Biochemist: What is the target, and what are we starting from?

Structural biologist: It is an ACT domain-containing protein from Caproicibacter, possibly just one domain of it, paired with a 92-residue minibinder.

Biochemist: The target sequence is: MKLELIKGGFTVCKIQNIKDAFLSGDFVSVTVTRDEISLVCPTGNVPEHCVSREDGWACVKVLGPLNFSLIGILARISGILAKNEISIFAVSTFDTDYILMKDEKLNQAVAALRENGYEFSE

The starting binder is: GSPAFVFVAFDDDTVKVTVTNPGGNSEEVQEALFKILDAAVKYIEKVREIRAKKGDKSEKERQKEIEKLQAEFQEEMKKLMAELRAAARRNQ

Predicted complex (target, then binder):
């Protein structure tokens, strides 16, 4: 099983205007709720006037298409990382998952995943 | 490369829009995303309005209205997602 470490850092930020959701890079995720509009994007693309931001997220992409019979892949990855006290959140797409974790935990996460049979395609 | 993908997941309170491989930053693609997000904001506002009227209707009636709204939103999203994919393809 292969994973890809997406180069660069990611930011989770709160924006007030949907026009600030700028598309670039490998992925962008926008969450709209009654209370806020949240954007996950490369740190260089964060809107200048965002309400708040949390930098320092690293992103790991699961390589290869996921179908519903392979949904257990995310559960297994999150379980491995939970054993190592590494919190994650995931952004799922039709074809794959993007897994985000704090950059300071990245080396530990990579080591734990390699010990459990995952390879990184760098 | 890979074609652009857009994925929309939603429930009563939340719409999440994910776009991968957008094919670069074009005005046409950004406008297509704006339409999706604008529809998402409007959907959330309509759900909020239905829920705020607790005393006017039963919980069953409010849930039925929300389900109807969700079906309409899903149809709108199919069209807007197709527009974004087409815009991304034209700009790759």
């Amino acid at each position: 099983m292969k994973l890809e470490l997406i180069k660069g850092g990611f930011t989770v930020c709160k924006i007030q205007n949907i026009k600030d959701a700028f598309l670039s890079g490998d992925f962008v995720s926008v969450t709209v709720t009654r209370d806020e509009i949240s954007l996950v994007c490369p740190t260089g693309n964060v809107p200048e006037h965002c309400v708040s931001r949390e930098d320092g997220w690293a992103c790991v992409k699961v390589l290869g298409p996921l179908n519903f019979s392979l949904i257990g892949i995310l559960a297994r990855i999150s379980g491995i990382l939970a054993k190592n006290e590494i919190s994650i959140f995931a952004v799922s797409t039709f074809d794959t998952d993007y897994i985000l974790m704090k950059d300071e935990k990245l080396n530990q996460a990579v080591a734990a995943l390699r010990e459990n049979g995952y390879e990184f395609s760098e | 490369g890979s074609p652009a993908f857009v994925f929309v997941a939603f429930d009563d309170d939340t719409v999440k829009v994910t776009v991968t491989n957008p094919g670069g930053n074009s005005e046409e693609v950004q406008e297509a995303l704006f339409k999706i997000l604008d529809a998402a904001v409007k959907y959330i506002e309509k759900v909020r309005e239905i829920r705020a009227k607790k005393g006017d209707k039963s919980e069953k009636e409010r849930q039925k209205e929300i389900e109807k709204l969700q079906a309409e939103f899903q149809e709108e999203m199919k069209k807007l997602m197709a527009e974004l994919r087409a815009a991304a393809r034209r700009n790759q």

Where is the site?

Structural biologist: It spans the target strand from Phe27 to Thr33, the loops at either end, helical Ile18 and Lys19, and a patch around Val91 to Tyr98. The binder's second strand pairs with that target strand, while its first helix lies against the nonpolar side chains nearby. Every structure here, like every gain, loss or tie, comes from computation rather than measurement.

Biochemist: With the starting binder as the reference, what does Val17→Trp do, in the second strand?

Structural biologist: It is predicted to destabilize the complex severely. Val17 forms a backbone hydrogen bond with target Val30, but with tryptophan the binder cannot be placed reliably. The indole may be too bulky for the paired strands to accommodate.

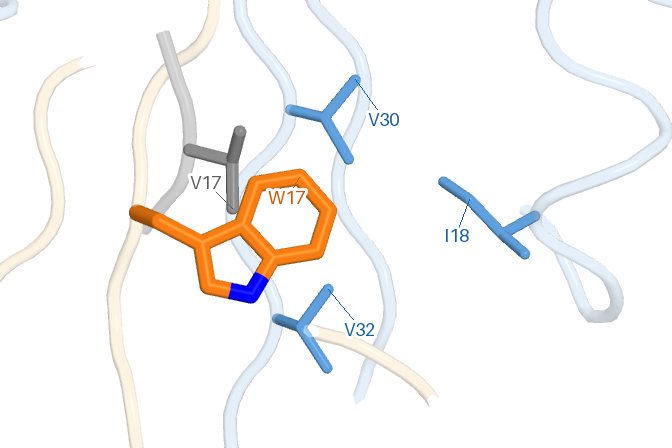
Val17→Trp with target Ile18, Val30 and Val32, showing the old side chain in gray, the new in orange and target residues in blue. Each close-up shows one of several predicted models, with close polar atoms joined by dashes; the text counts only contacts that most of the models share.

Biochemist: And Gly23→Thr, in the loop after that strand?

Structural biologist: Computed binding goes up, and this candidate becomes the reference. Neither residue keeps a consistent contact with the target. However, binder Thr20 and Asn21 gain hydrogen bonds to the backbones of target Asp26 and Leu23, respectively, while binder Thr18 loses its bond to target Ser29. Replacing a flexible glycine may help indirectly, by restricting the loop's shape.

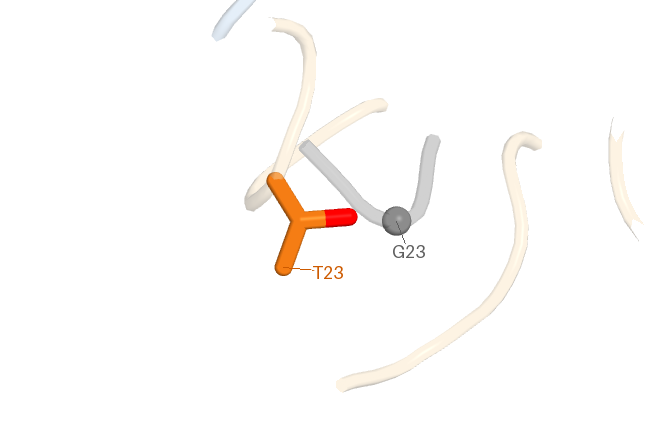
Gly23→Thr, with the old binder overlaid on the new pose and no target residue near enough to draw.

Biochemist: How does Leu37→His fare, in the first helix?

Structural biologist: It is predicted to be strongly deleterious. Leucine nestles against target Ile18, Leu23 and Val30, whereas histidine reaches only Ile18. A polar ring is probably a poor substitute in such a greasy patch.

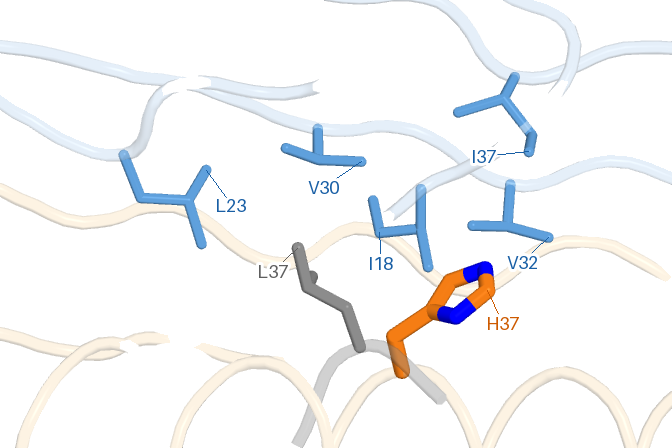
Leu37→His with target Ile18, Leu23, Val30, Val32 and Ile37.

Biochemist: What about Ala40→Phe, a turn further along?

Structural biologist: That candidate is predicted to bind much more weakly. Alanine only grazes target Val32, and phenylalanine makes fuller contact, but binder Thr20 and Asn21 lose hydrogen bonds to target Asp26 and Ser24. The ring may wedge the partners out of their fit, so an added contact need not be a gain.

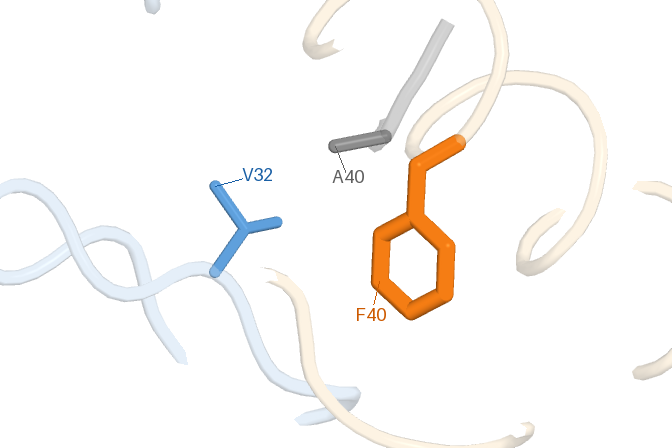
Ala40→Phe beside target Val32.

Biochemist: Back in the loop, what follows from Asn21→Gly?

Structural biologist: Computed binding goes down. Asn21 hydrogen-bonds with target Leu23, Ser24 and Gly25, while glycine has just a backbone bond to target Asp26. Binder Thr20 also lets go of Asp26. Losing the amide and adding flexibility plausibly loosens this polar network.

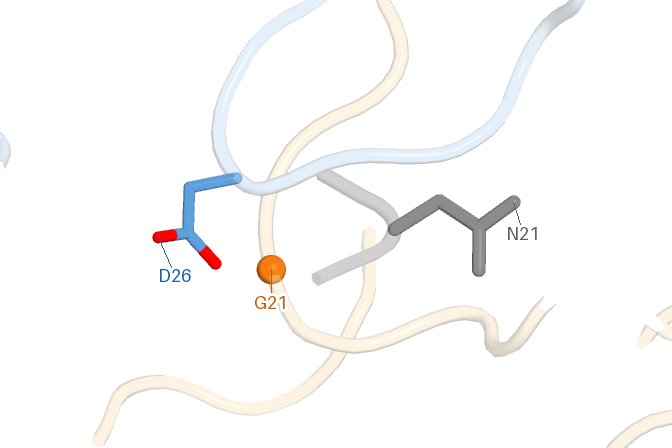
Asn21→Gly near target Asp26, with the old binder overlaid on the new pose.

Biochemist: What happens with Leu33→Phe, in the first helix?

Structural biologist: It is predicted to stabilize the complex, so it joins Thr23 in the reference. Leucine touches only target Leu23, but phenylalanine also reaches target Ala21 and Val30, apparently filling a hydrophobic space more completely. Binder Thr18 regains its hydrogen bond to target Ser29, though binder Thr20 gives up its bond to target Asp26.

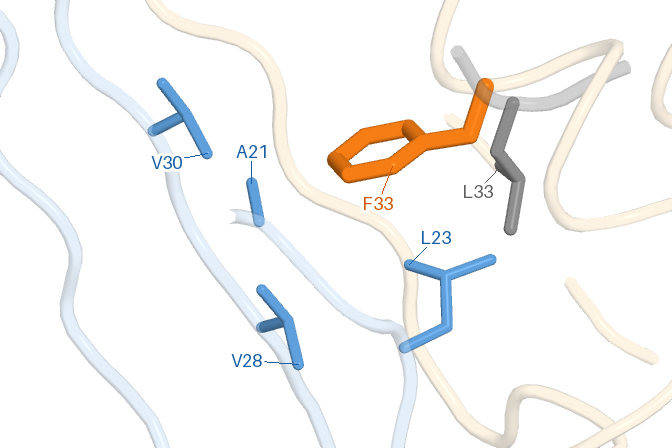
Leu33→Phe with target Ala21, Leu23, Val28 and Val30.

Biochemist: And Ala9→Leu, in the first strand?

Structural biologist: The mutation is predicted to be deleterious. Neither side chain engages the target consistently. Binder Phe33 loses touch with target Ala21, but other contacts appear, so the contacts offer no clear explanation.

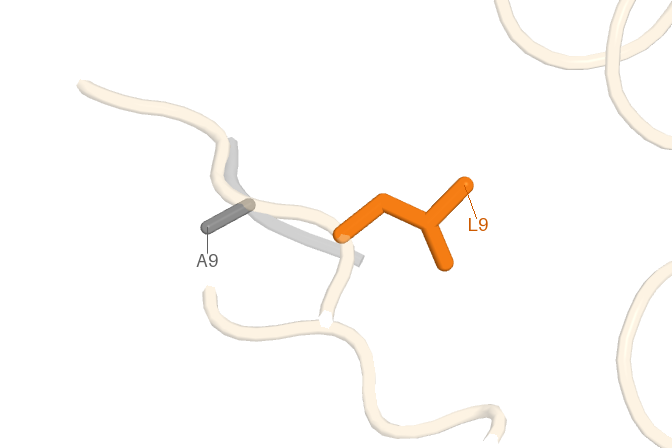
Ala9→Leu, with the old binder overlaid on the new pose and no target residue within drawing range.

Biochemist: Does Val19→Ile, in the second strand, change anything?

Structural biologist: It is predicted to be neutral, and the reference stays. Both residues rest against target Leu23 and make a backbone hydrogen bond with target Val28. Isoleucine is also nonpolar and beta-branched, so it seems to do the same job.

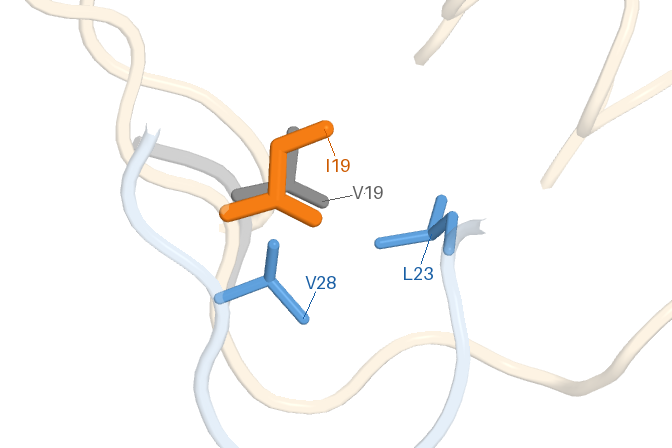
Val19→Ile with target Leu23 and Val28.

Biochemist: What about Pro22→Leu, in the loop?

Structural biologist: Computed binding holds about level. Proline touches target Leu23 and Ser24. Leucine keeps the first contact and trades the second for a backbone hydrogen bond with target Gly25, which looks like an even exchange.

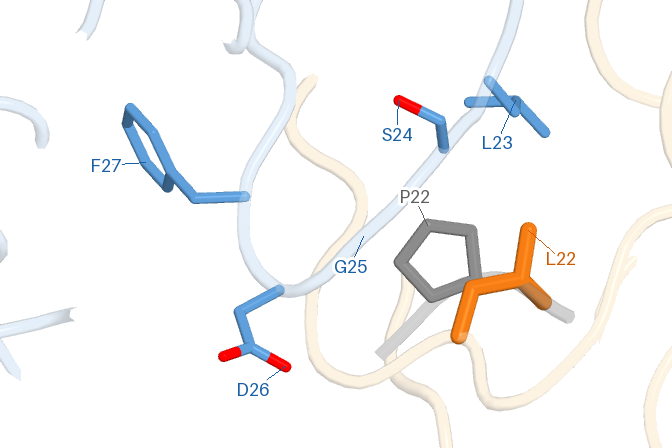
Pro22→Leu with target Leu23, Ser24, Gly25, Asp26 and Phe27.

Biochemist: And Val19→Pro?

Structural biologist: That candidate is predicted to bind about as tightly as the reference. Proline has no amide hydrogen, and the backbone bond to target Val28 disappears, as does the one between binder Asn21 and target Asp26. Its ring still contacts target Leu23 and now lies against Val28. Nonpolar contact may be enough at this end of the strand.

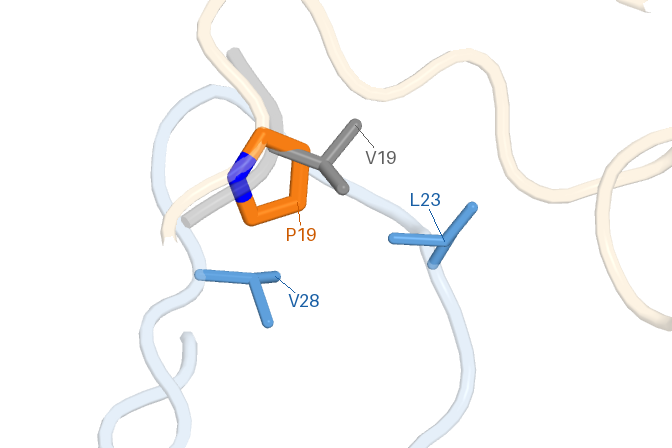
Val19→Pro with target Leu23 and Val28.

Biochemist: How does Val17→Tyr do?

Structural biologist: Computed binding drops sharply. As with tryptophan, no dependable arrangement of the complex emerges, whereas valine pairs with target Val30. Both results suggest there is no room for a large aromatic here.

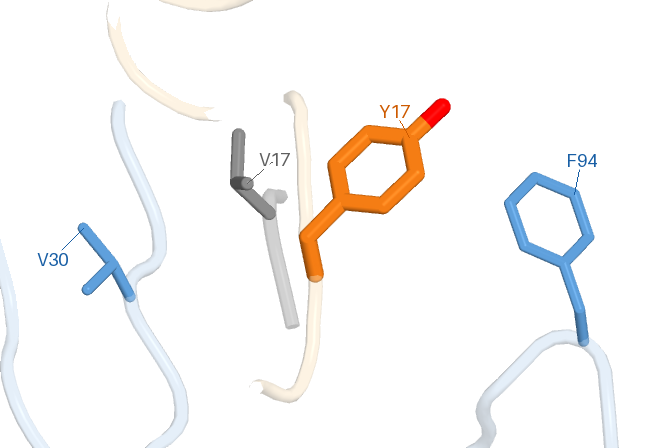
Val17→Tyr with target Val30 and Phe94.

Biochemist: What does Ile44→Asn do, further down the first helix?

Structural biologist: It is predicted to destabilize the complex greatly. Isoleucine leans on target Arg34, while asparagine hydrogen-bonds to the backbone of target Thr33, and the binder shifts. The strand pairing slips by two residues: binder Val17 leaves target Val30 and takes over target Val32 from binder Val15. The nonpolar side chain probably helps hold that alignment.

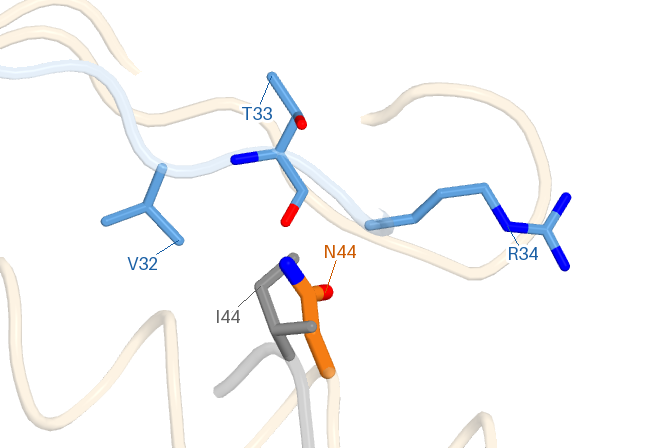
Ile44→Asn with target Val32, Thr33 and Arg34.

Biochemist: And Lys16→Arg, in the second strand?

Structural biologist: The predicted effect is neutral. Lysine lies against target Thr31, while arginine hydrogen-bonds to it and to the backbone of target Ala90. Those bonds may do little more than replace bonds to water.

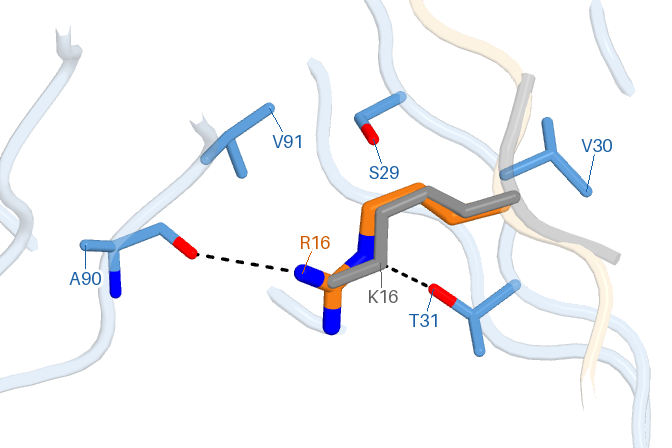
Lys16→Arg with target Ser29, Val30, Thr31, Ala90 and Val91.

Biochemist: What comes of Phe34→Asn, in the first helix?

Structural biologist: Computed binding is essentially unchanged. Phenylalanine covers target Ile18, Lys19 and Phe22, and asparagine retains only Ile18. The other two contacts evidently add little in the model.

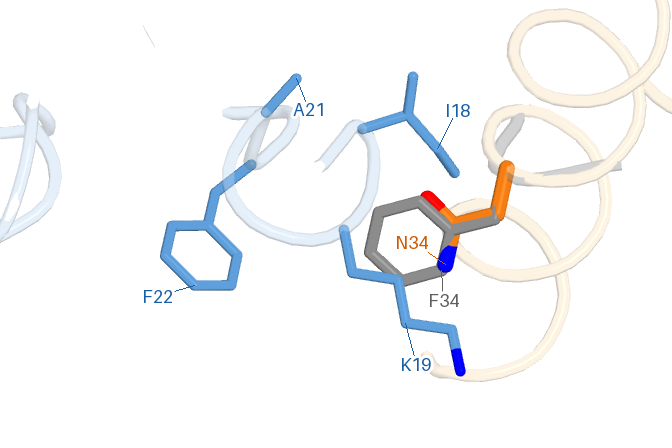
Phe34→Asn with target Ile18, Lys19, Ala21 and Phe22.

Biochemist: And Val15→Tyr, early in the second strand?

Structural biologist: This candidate is predicted to bind far more weakly. The backbone hydrogen bond with target Val32 survives, but binder Gln30, Phe34 and Ile44 lose contacts with target Ala21, Phe22 and Arg34, respectively. All three belong to the first helix, so the larger ring may disturb how that helix sits.

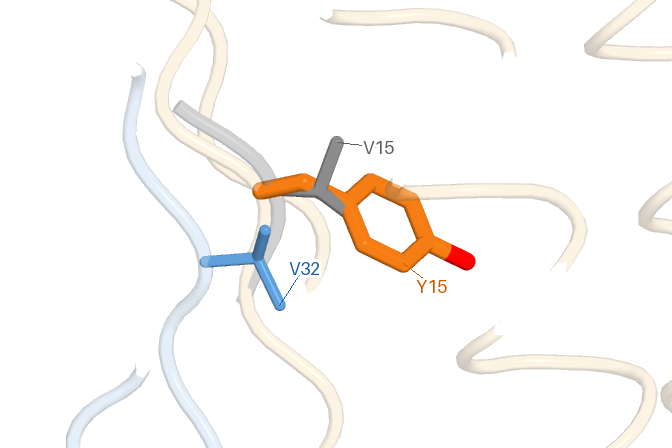
Val15→Tyr beside target Val32.

Biochemist: What about Asp13→Glu, in the loop before that strand?

Structural biologist: It is predicted to be neutral. Both acids only skim target Val32, Thr33 and Arg34, and the extra methylene creates no new interaction.

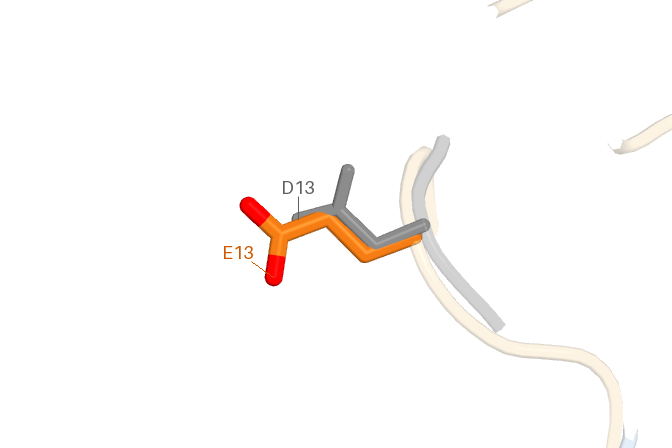
Asp13→Glu, with no target residue close enough to draw.

Biochemist: And Phe34→Trp?

Structural biologist: The complex is predicted to be about as stable as before. Tryptophan keeps the contacts with target Ile18, Lys19 and Phe22 and adds hydrogen bonds to the backbones of target Ile18 and Ala21, while binder Phe33 loses target Val30. With asparagine also tolerated, this position seems fairly indifferent to size and polarity.

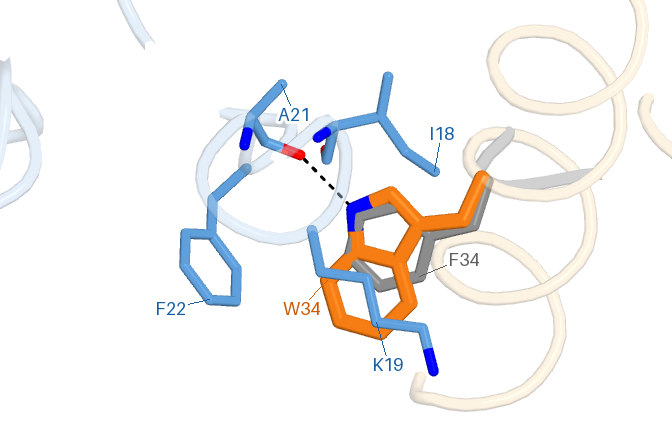
Phe34→Trp with target Ile18, Lys19, Ala21 and Phe22.

Biochemist: Which candidate comes out best overall?

Structural biologist: The one carrying Gly23→Thr + Leu33→Phe. It is predicted to bind much more tightly than the starting binder, and its interface is modelled with confidence.

Its sequence is: GSPAFVFVAFDDDTVKVTVTNPTGNSEEVQEAFFKILDAAVKYIEKVREIRAKKGDKSEKERQKEIEKLQAEFQEEMKKLMAELRAAARRNQ

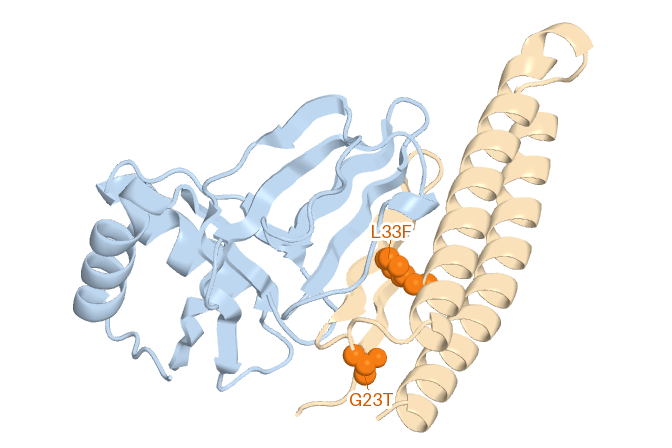
The whole final complex, with the target in pale blue, the binder in pale orange and the side chains changed by Gly23→Thr + Leu33→Phe as orange spheres.

Biochemist: So what does this target want from a binder?

Structural biologist: The predictions favor a strand paired in register, with binder Val15, Val17 and Val19 opposite target Val32, Val30 and Val28. Keep valine at 15 and 17, and avoid large aromatics there. Alongside, binder Thr18 hydrogen-bonds to target Ser29 and binder Phe7 meets target Thr93 and Phe94, though neither position is varied here.

On the binder's helix, they favor an aromatic at 33 and an aliphatic at 37 over the patch around target Ile18, Leu23 and Val30, a small residue at 40, and a nonpolar one at 44 against target Arg34. Avoid polar replacements at 37 and 44. In the binder's loop they prefer Asn21 and Thr23 to glycine, and in its first strand Ala9 to leucine. Binder positions 13, 16, 19, 22 and 34 tolerate the replacements tried, without predicted gain. What the predictions reward at this interface is filling the hydrophobic patch without crowding the paired strands.